# Minibinder variants against an EthD domain-containing protein

The target was an EthD domain-containing protein from Hypoxylaceae.

Target sequence: MVGQQLIKYTLEHYRKEGVSEEGFLKWFQEVHIPHGVPVLKKHGITKYAVHVRLPKVAEAFGAELKQFRPTWEVSAADLVLEYYMEDLNMIKSALADPEWNAKAVRGQEDWVDAERSTIHIGYEIVYLEGGKIVNA

Starting binder sequence: SSVSSESNKRLLKKLIKLVKKIRKKVGLKELEKMKKKHVFDKELVSFIIKALEKYKDPEKAAKEILKYANKDKKARFEAWNFIHYIQLLYPD

In silico complex, binder last:
């Protein structure tokens, strides 16, 4: 390992009121991904992954969790989008690309509740991988 | 159909901060550049420029932008999208 530290940019999206969970995921996978991923690749994003909400599992776990963590909440975000890059300017340049606006942003107003979207920016440090303790 | 009063209050707060940041850090020349390069919705950026030129008071300018953002779902989405982008570029 050459000590390169990748930036992890995490975006949470919530579906718009009146949008079904199935419809949201279908739109994301069939419309947004094919149009968005090529732009991200062009701008140097090295990994892009999505954590898709499991509504029934999240609800059941949340109910159990309240028994011993009453102030904790399971996030209701429908998608957690994870972008990896060597430099934060890579995501900034992707978002500033007219192609991103024309292809990836177009139509999102029917699907995404932009007010609720949140961003976390940081580095990933791995301490356990493949069942093995590392860096600890 | 109608956007809640609390949601408008939250958006107005963000728009006031946006107006102040544009005047202090970004500048109208940069907004014109963004408009010409099609980086964001041209209609939104054009309206923001006009509101900033018309009103010196940040709150009055932000209220005009809020009225525009409330005209339809696309305008509202684009307003939030622009707020988030400017926060990313100018995080102070």
């Amino acid at each position: 390992m050459v000590g390169q530290q990748l930036i992890k940019y995490t975006l949470e999206h919530y579906r718009k009121e009146g949008v079904s969970e199935e419809g949201f995921l279908k739109w994301f996978q069939e419309v947004h991904i094919p149009h968005g991923v090529p732009v991200l690749k062009k701008h140097g994003i090295t990994k892009y992954a999505v954590h898709v909400r499991l509504p029934k599992v999240a609800e059941a776990f949340g109910a159990e969790l309240k028994q011993f963590r009453p102030t904790w909440e399971v996030s209701a975000a429908d998608l957690v989008l994870e972008y990896y890059m060597e430099d934060l300017n890579m995501i900034k340049s992707a978002l500033a690309d007219p192609e991103w606006n024309a292809k990836a942003v177009r139509g999102q107003e029917d699907w995404v509740d932009a007010e609720r979207s949140t961003i976390h920016i940081g580095y990933e440090i791995v301490y356990l991988e493949g069942g093995k303790i590392v860096n600890a | 159909s109608s956007v809640s009063s609390e949601s408008n209050k939250r958006l107005l707060k963000k728009l006031i901060k946006l107006v102040k940041k544009i005047r202090k850090k970004v500048g109208l020349k940069e907004l014109e550049k963004m408009k010409k390069k099609h980086v964001f919705d041209k209609e939104l950026v054009s309206f923001i420029i006009k509101a900033l030129e018309k009103y010196k008071d940040p709150e009055k300018a932000a209220k005009e932008i809020l009225k525009y953002a409330n005209k339809d779902k696309k305008a509202r989405f684009e307003a939030w999208n622009f707020i988030h982008y400017i926060q990313l570029l100018y995080p102070d």

All structures and changes in binding were computed, not measured.

## Trial 1: W80E

Introducing W80E into the starting binder, the initial template, decreased its predicted affinity for the target. W80, on binder helix 5, had packed against target A114 and E115, whereas the variant could not be placed reliably. Glutamate probably lost that broad packing surface while bringing negative charge toward E115. The template kept W80.

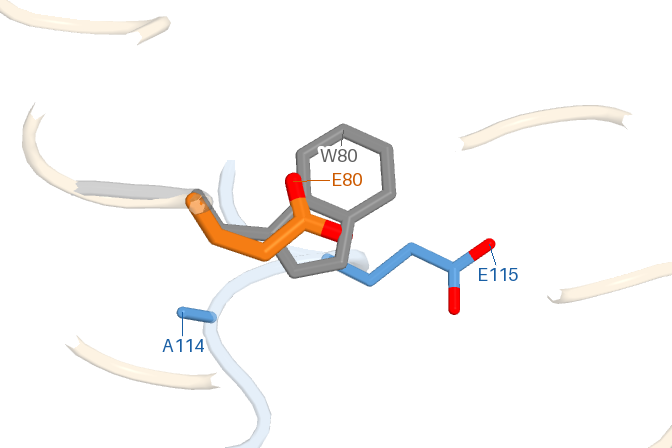
W80E overlaid on the template's pose, with the old side chain gray, the new one orange, and target A114 and E115 blue. These views use one predicted model apiece and draw its polar contacts as dashes; some don't hold up in repeat predictions, and the text doesn't count them.

## Trial 2: D41Y and K73N

Logged outcome for D41Y with K73N: binder predicted to be looser than the template. Binder loop residue D41 had only grazed target N101, while K73 on helix 5 had formed a salt bridge with target D110. The variant's binding position was uncertain. Neutral asparagine could not preserve the charge pair, a plausible cost, though the bulky tyrosine may also have mattered. Neither edit was kept.

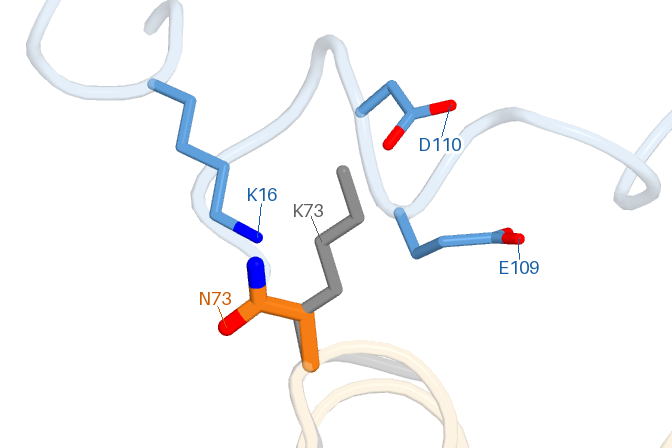
K73N overlaid on the template's pose, near target K16, E109 and D110.

## Trial 3: H84V

Computed against the template, H84V was negative for binding. H84 on binder helix 5 had hydrogen-bonded to the backbone of target A114, and no dependable complex emerged with valine. Its side chain could not make that bond, and its branching is less suited to a helix, so either may have contributed. H84 stayed.

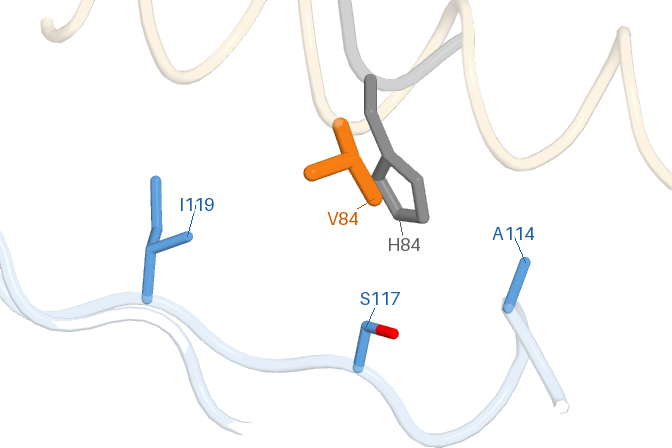
H84V beside target A114, S117 and I119.

## Trial 4: H38G

Carrying H38G, the modelled complex appeared far more stable than the template. H38, in a binder loop, had only brushed target P98 and N101, whereas G38 hydrogen-bonded to N101 through its backbone. Binder Y85 also gained a hydrogen bond to target W100 and lost its packing on A96. Glycine's small size and backbone freedom probably let the loop settle against the target. This variant became the template.

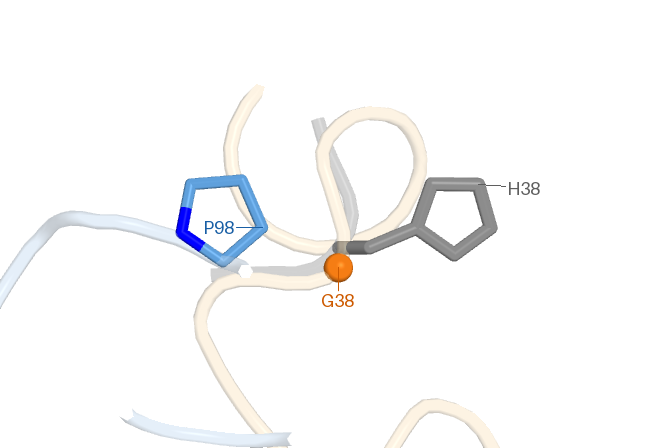
H38G beside target P98.

## Trial 5: K74N

The K74N mutant was expected to bind far less avidly than the template. K74 on binder helix 5 had packed against target E109, and the variant had no clearly defined placement. Lysine's long chain and positive tip probably suited this acidic patch, while asparagine offered neither the reach nor the charge. The edit was dropped.

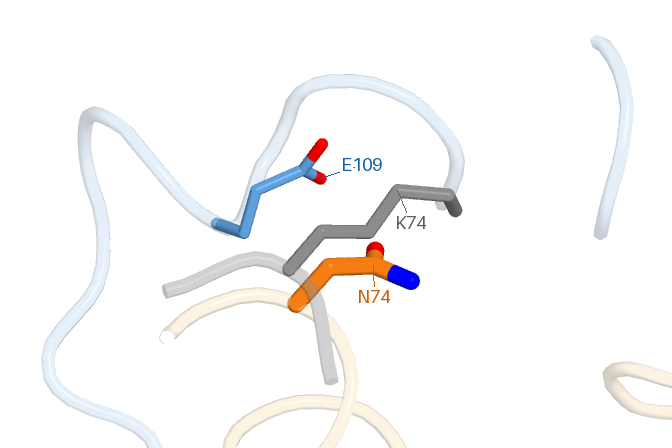
K74N beside target E109.

## Trial 6: F77W

Change: F77W. Predicted effect on the binder's hold on the target: much looser. F77 on binder helix 5 had nestled among target V105, Q108, E109 and A114. No trustworthy arrangement was found with tryptophan. Since both residues are aromatic, the result suggested a site too tightly shaped for the larger double ring. F77 was retained.

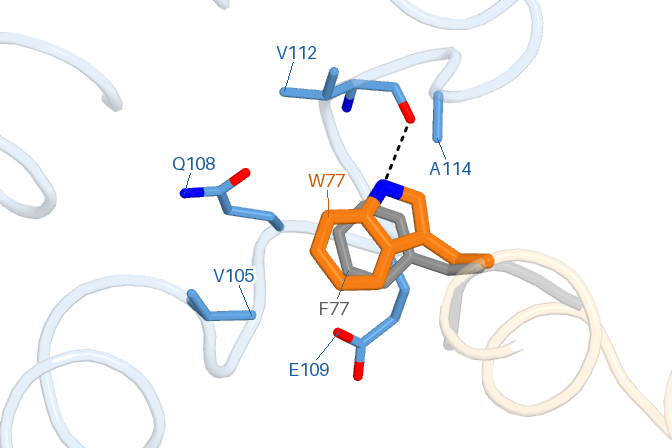
F77W among target V105, Q108, E109, V112 and A114.

## Trial 7: D41N and N81E

Introducing D41N and N81E greatly decreased the binder's predicted affinity. Binder D41 in the loop had lightly touched target N101, and N81 on helix 5 had skimmed target V105. The new contacts could not be assigned with confidence. A carboxylate beside nonpolar V105 may have been costly, but its effect could not be separated from the loss of charge at position 41. Both edits were discarded.

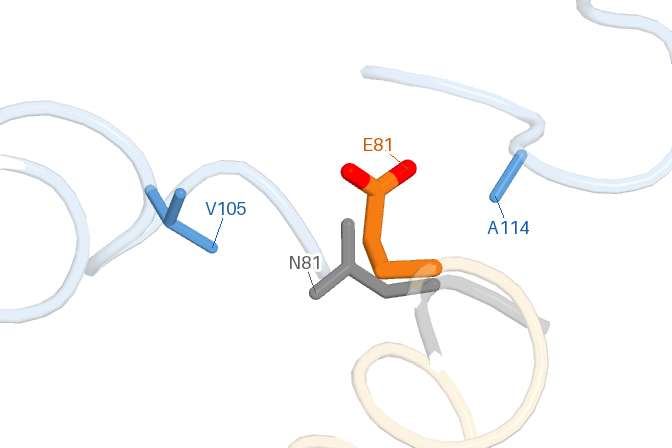
N81E beside target V105 and A114.

## Trial 8: D41S and W80K

Logged outcome for D41S with W80K: binder predicted to be much looser than the template. Binder D41 had made only glancing contact with target N101, while W80 had covered target A114 and E115. The variant found no convincing position. With both an acidic and a basic replacement faring poorly at position 80, lost ring packing seemed a better explanation than charge sign, although D41S confounded the comparison. The template was unchanged.

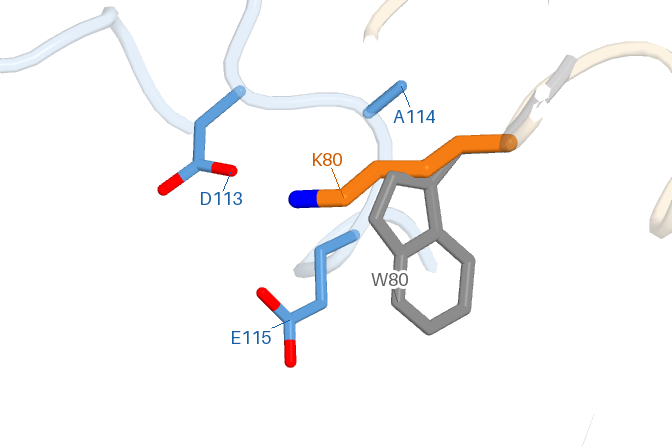
W80K overlaid on the template's pose, near target D113, A114 and E115.

## Trial 9: N81R

Computed against the template, N81R was positive for binding. Where binder N81 had scarcely reached target V105, arginine packed against it and hydrogen-bonded to target N101. Its long chain and polar tip apparently suited this mixed surface.

Binder Y85 regained packing on target A96, and binder E78 no longer lay close to the like-charged target E109, which may also have helped. The gain came despite the loss of binder F77's packing on V105 and binder H84's bond to target A114, so that bond appeared dispensable here. N81R joined the template.

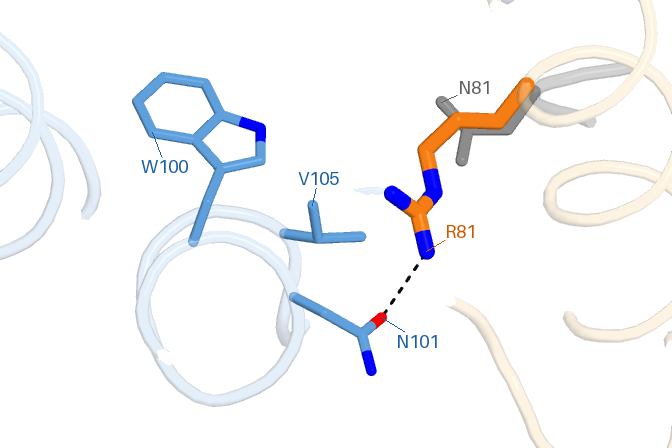
N81R beside target W100, N101 and V105.

## Trial 10: V39L

Carrying V39L, the modelled complex appeared far less stable than the template. Binder loop residue V39 had packed on target A96. Leucine kept that contact and added target P98, while binder F77 gained packing on target V112. These added contacts did not explain the decline. V39 stayed.

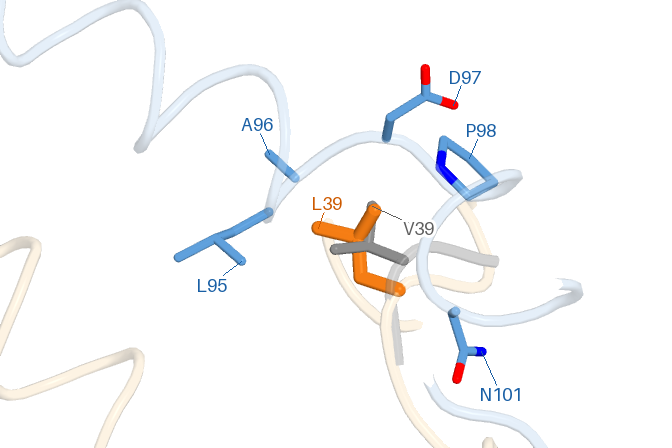
V39L near target L95, A96, D97, P98 and N101.

## Trial 11: L88Y

The L88Y mutant was expected to bind much less avidly than the template. Binder L88 on helix 5 had rested against target strand residue Y9 and helix residue K92. The variant could not be positioned with confidence. A larger, rigid ring may have fitted between those elements less well than leucine. The edit was dropped.

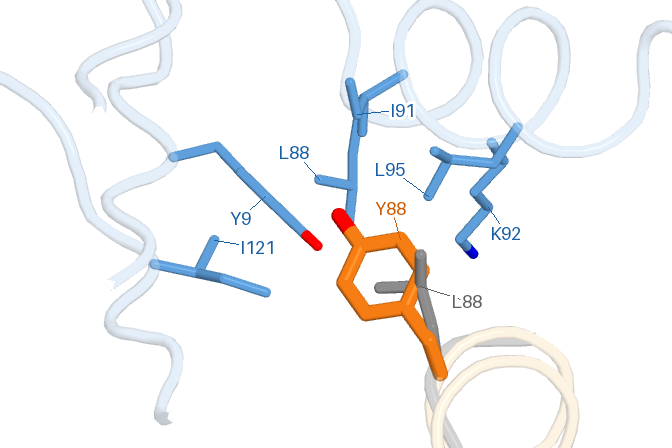
Binder L88Y overlaid on the template's pose, among target Y9, L88, I91, K92, L95 and I121.

## Trial 12: G38P

Change: G38P. Predicted effect on the binder's hold: far looser. The backbone of binder G38 had hydrogen-bonded to target N101, and the proline variant gave no reliable complex. Proline restricts the backbone and lacks an amide hydrogen, so it probably disrupted the loop geometry that glycine allowed. Together with the histidine comparison, this pointed to a need for a small, flexible residue. G38 was kept.

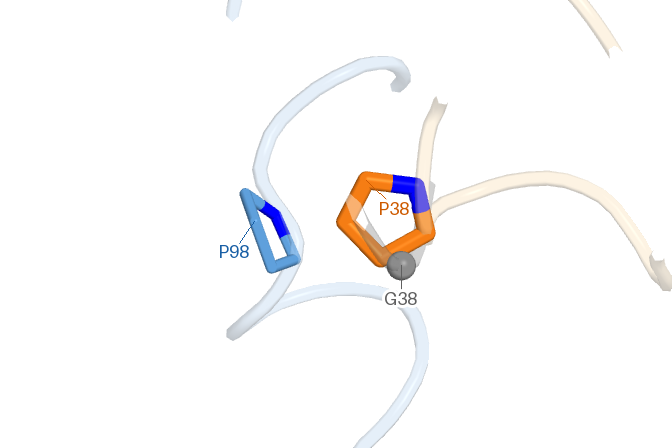
G38P beside target P98.

## Trial 13: S7N and L88F

Introducing S7N and L88F sharply decreased predicted affinity. S7 on binder helix 1 had hydrogen-bonded to target E115, which asparagine only grazed. At binder position 88, phenylalanine kept the packing on target Y9 and K92 and extended it to target L88, I91 and L95. Binder R76 gained a salt bridge with E115, while binder W80 lost its packing on target A114.

As with tyrosine, the ring may have been too bulky, here perhaps shifting helix 5, but the lost serine bond could also have been responsible. Neither edit was kept.

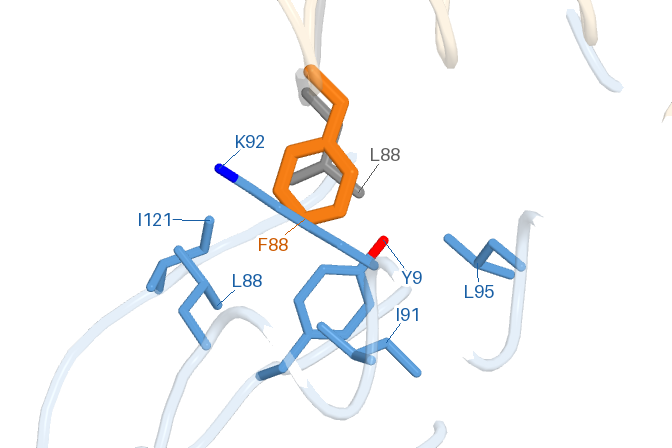
Binder L88F among target Y9, L88, I91, K92, L95 and I121.

## Trial 14: Y85V and P91L

Logged outcome for Y85V with P91L: binder predicted to be tighter than the template. Y85 on binder helix 5 had packed on target L95 and A96, whereas valine merely brushed L95. Binder loop residue P91 had made no lasting target contact, and leucine lightly touched target L88 and K92.

Elsewhere, binder F77 regained packing on target V105, and binder L89 picked up target A96. A smaller residue at 85 or a freer backbone at 91 may have let the helix seat better, but neither edit was tested alone. Both entered the template.

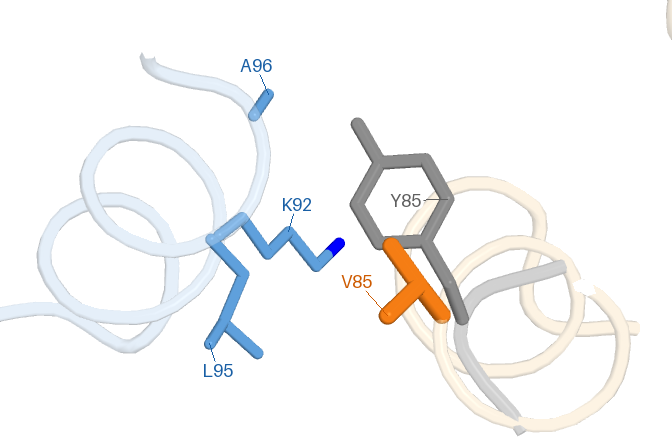
Y85V beside target K92, L95 and A96.

## Trial 15: L52I and R81F

Computed against the template, L52I with R81F was negative for binding. Position 52 on binder helix 3 had no persistent target contact with either residue. At binder position 81, phenylalanine still packed on target V105 and added W100, but gave up arginine's hydrogen bond to N101. Binder F40 also lost its backbone bond to N101, while F77 gained packing on target V112.

The extra packing probably did not repay the lost polar contacts, though L52I might have disturbed the binder's own fold. Both edits were dropped.

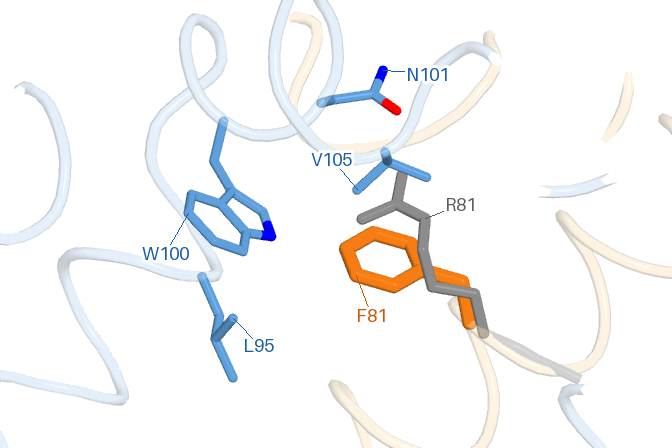
R81F near target L95, W100, N101 and V105.

## Trial 16: W80K and L89G

Carrying W80K and L89G, the modelled complex appeared much less stable than the template. On binder helix 5, W80 had lain against target A114 and E115, and L89 against target K92 and A96. The variant's placement was unresolved. It probably lost packing at both sites, and glycine may have frayed the helix, though each edit's share was unknown. The template stood.

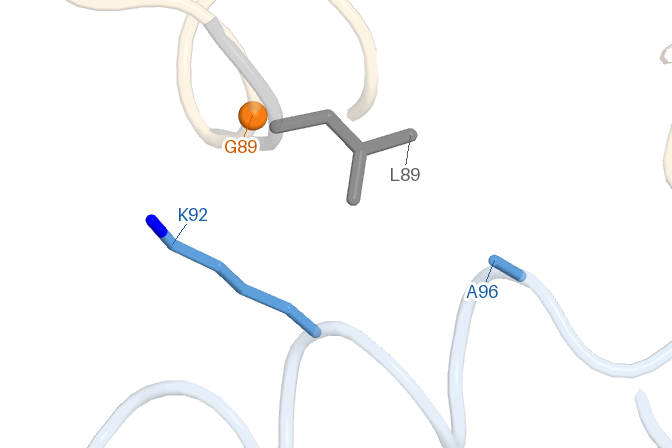
L89G overlaid on the template's pose, beside target K92 and A96.

## Trial 17: K73L and L91V

The mutant with K73L and L91V was expected to bind less avidly than the template. Binder K73's salt bridge to target D110 gave way to faint leucine contacts with target K16 and E109. In the binder's terminal loop, L91 had skimmed target L88 and K92, while valine grazed only K92. The lost salt bridge seemed the likelier cause, in line with trial 2, although K73 was never changed alone. Neither edit was kept.

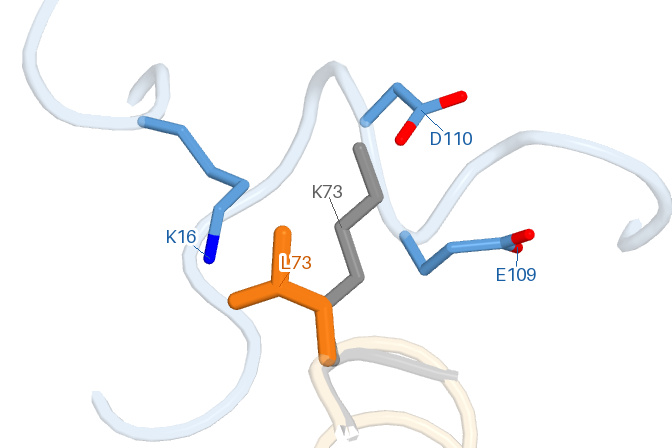
K73L near target K16, E109 and D110.

## The final design and what the predictions favored

The best design came from trial 14 and carried H38G, N81R, Y85V and P91L. It was predicted to bind far better than the start, with a confidently modelled interface.

Final binder sequence: SSVSSESNKRLLKKLIKLVKKIRKKVGLKELEKMKKKGVFDKELVSFIIKALEKYKDPEKAAKEILKYANKDKKARFEAWRFIHVIQLLYLD

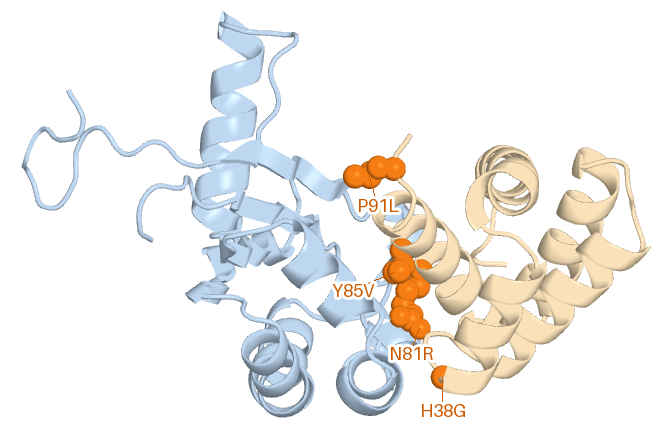
The whole final complex, with the target pale blue, the binder pale orange and the side chains that differ from the start as orange spheres.

The predictions favored an interface carried mainly by binder helix 5. It used phenylalanine at 77 against target V105, Q108, E109 and A114, and a broad tryptophan ring at 80 over target A114 and E115. Leucines at 88 and 89 covered target Y9, K92 and A96. Long, positive side chains suited the remaining sites, with lysines at 73 and 74 facing target D110 and E109, and arginine at 81 reaching target V105 and N101. Binder V85 and L91 were favored as a pair.

In the binder's loop, the predictions favored glycine at 38 and a compact valine at 39, with the G38 and F40 backbones bonding to target N101. On helix 1, polar S7 and positive R10 engaged target E115, though neither was tested on its own.

The predictions argued against larger side chains at binder positions 39, 77 and 88, histidine or proline at 38, charged residues at 80, asparagine at 74 and valine at 84. Less directly, paired edits cautioned against removing the charge at 73, placing glutamate or phenylalanine at 81, or using glycine at 89. Overall, they favored side chains sized to their sites and hydrogen bonds to target N101 over extra packing alone.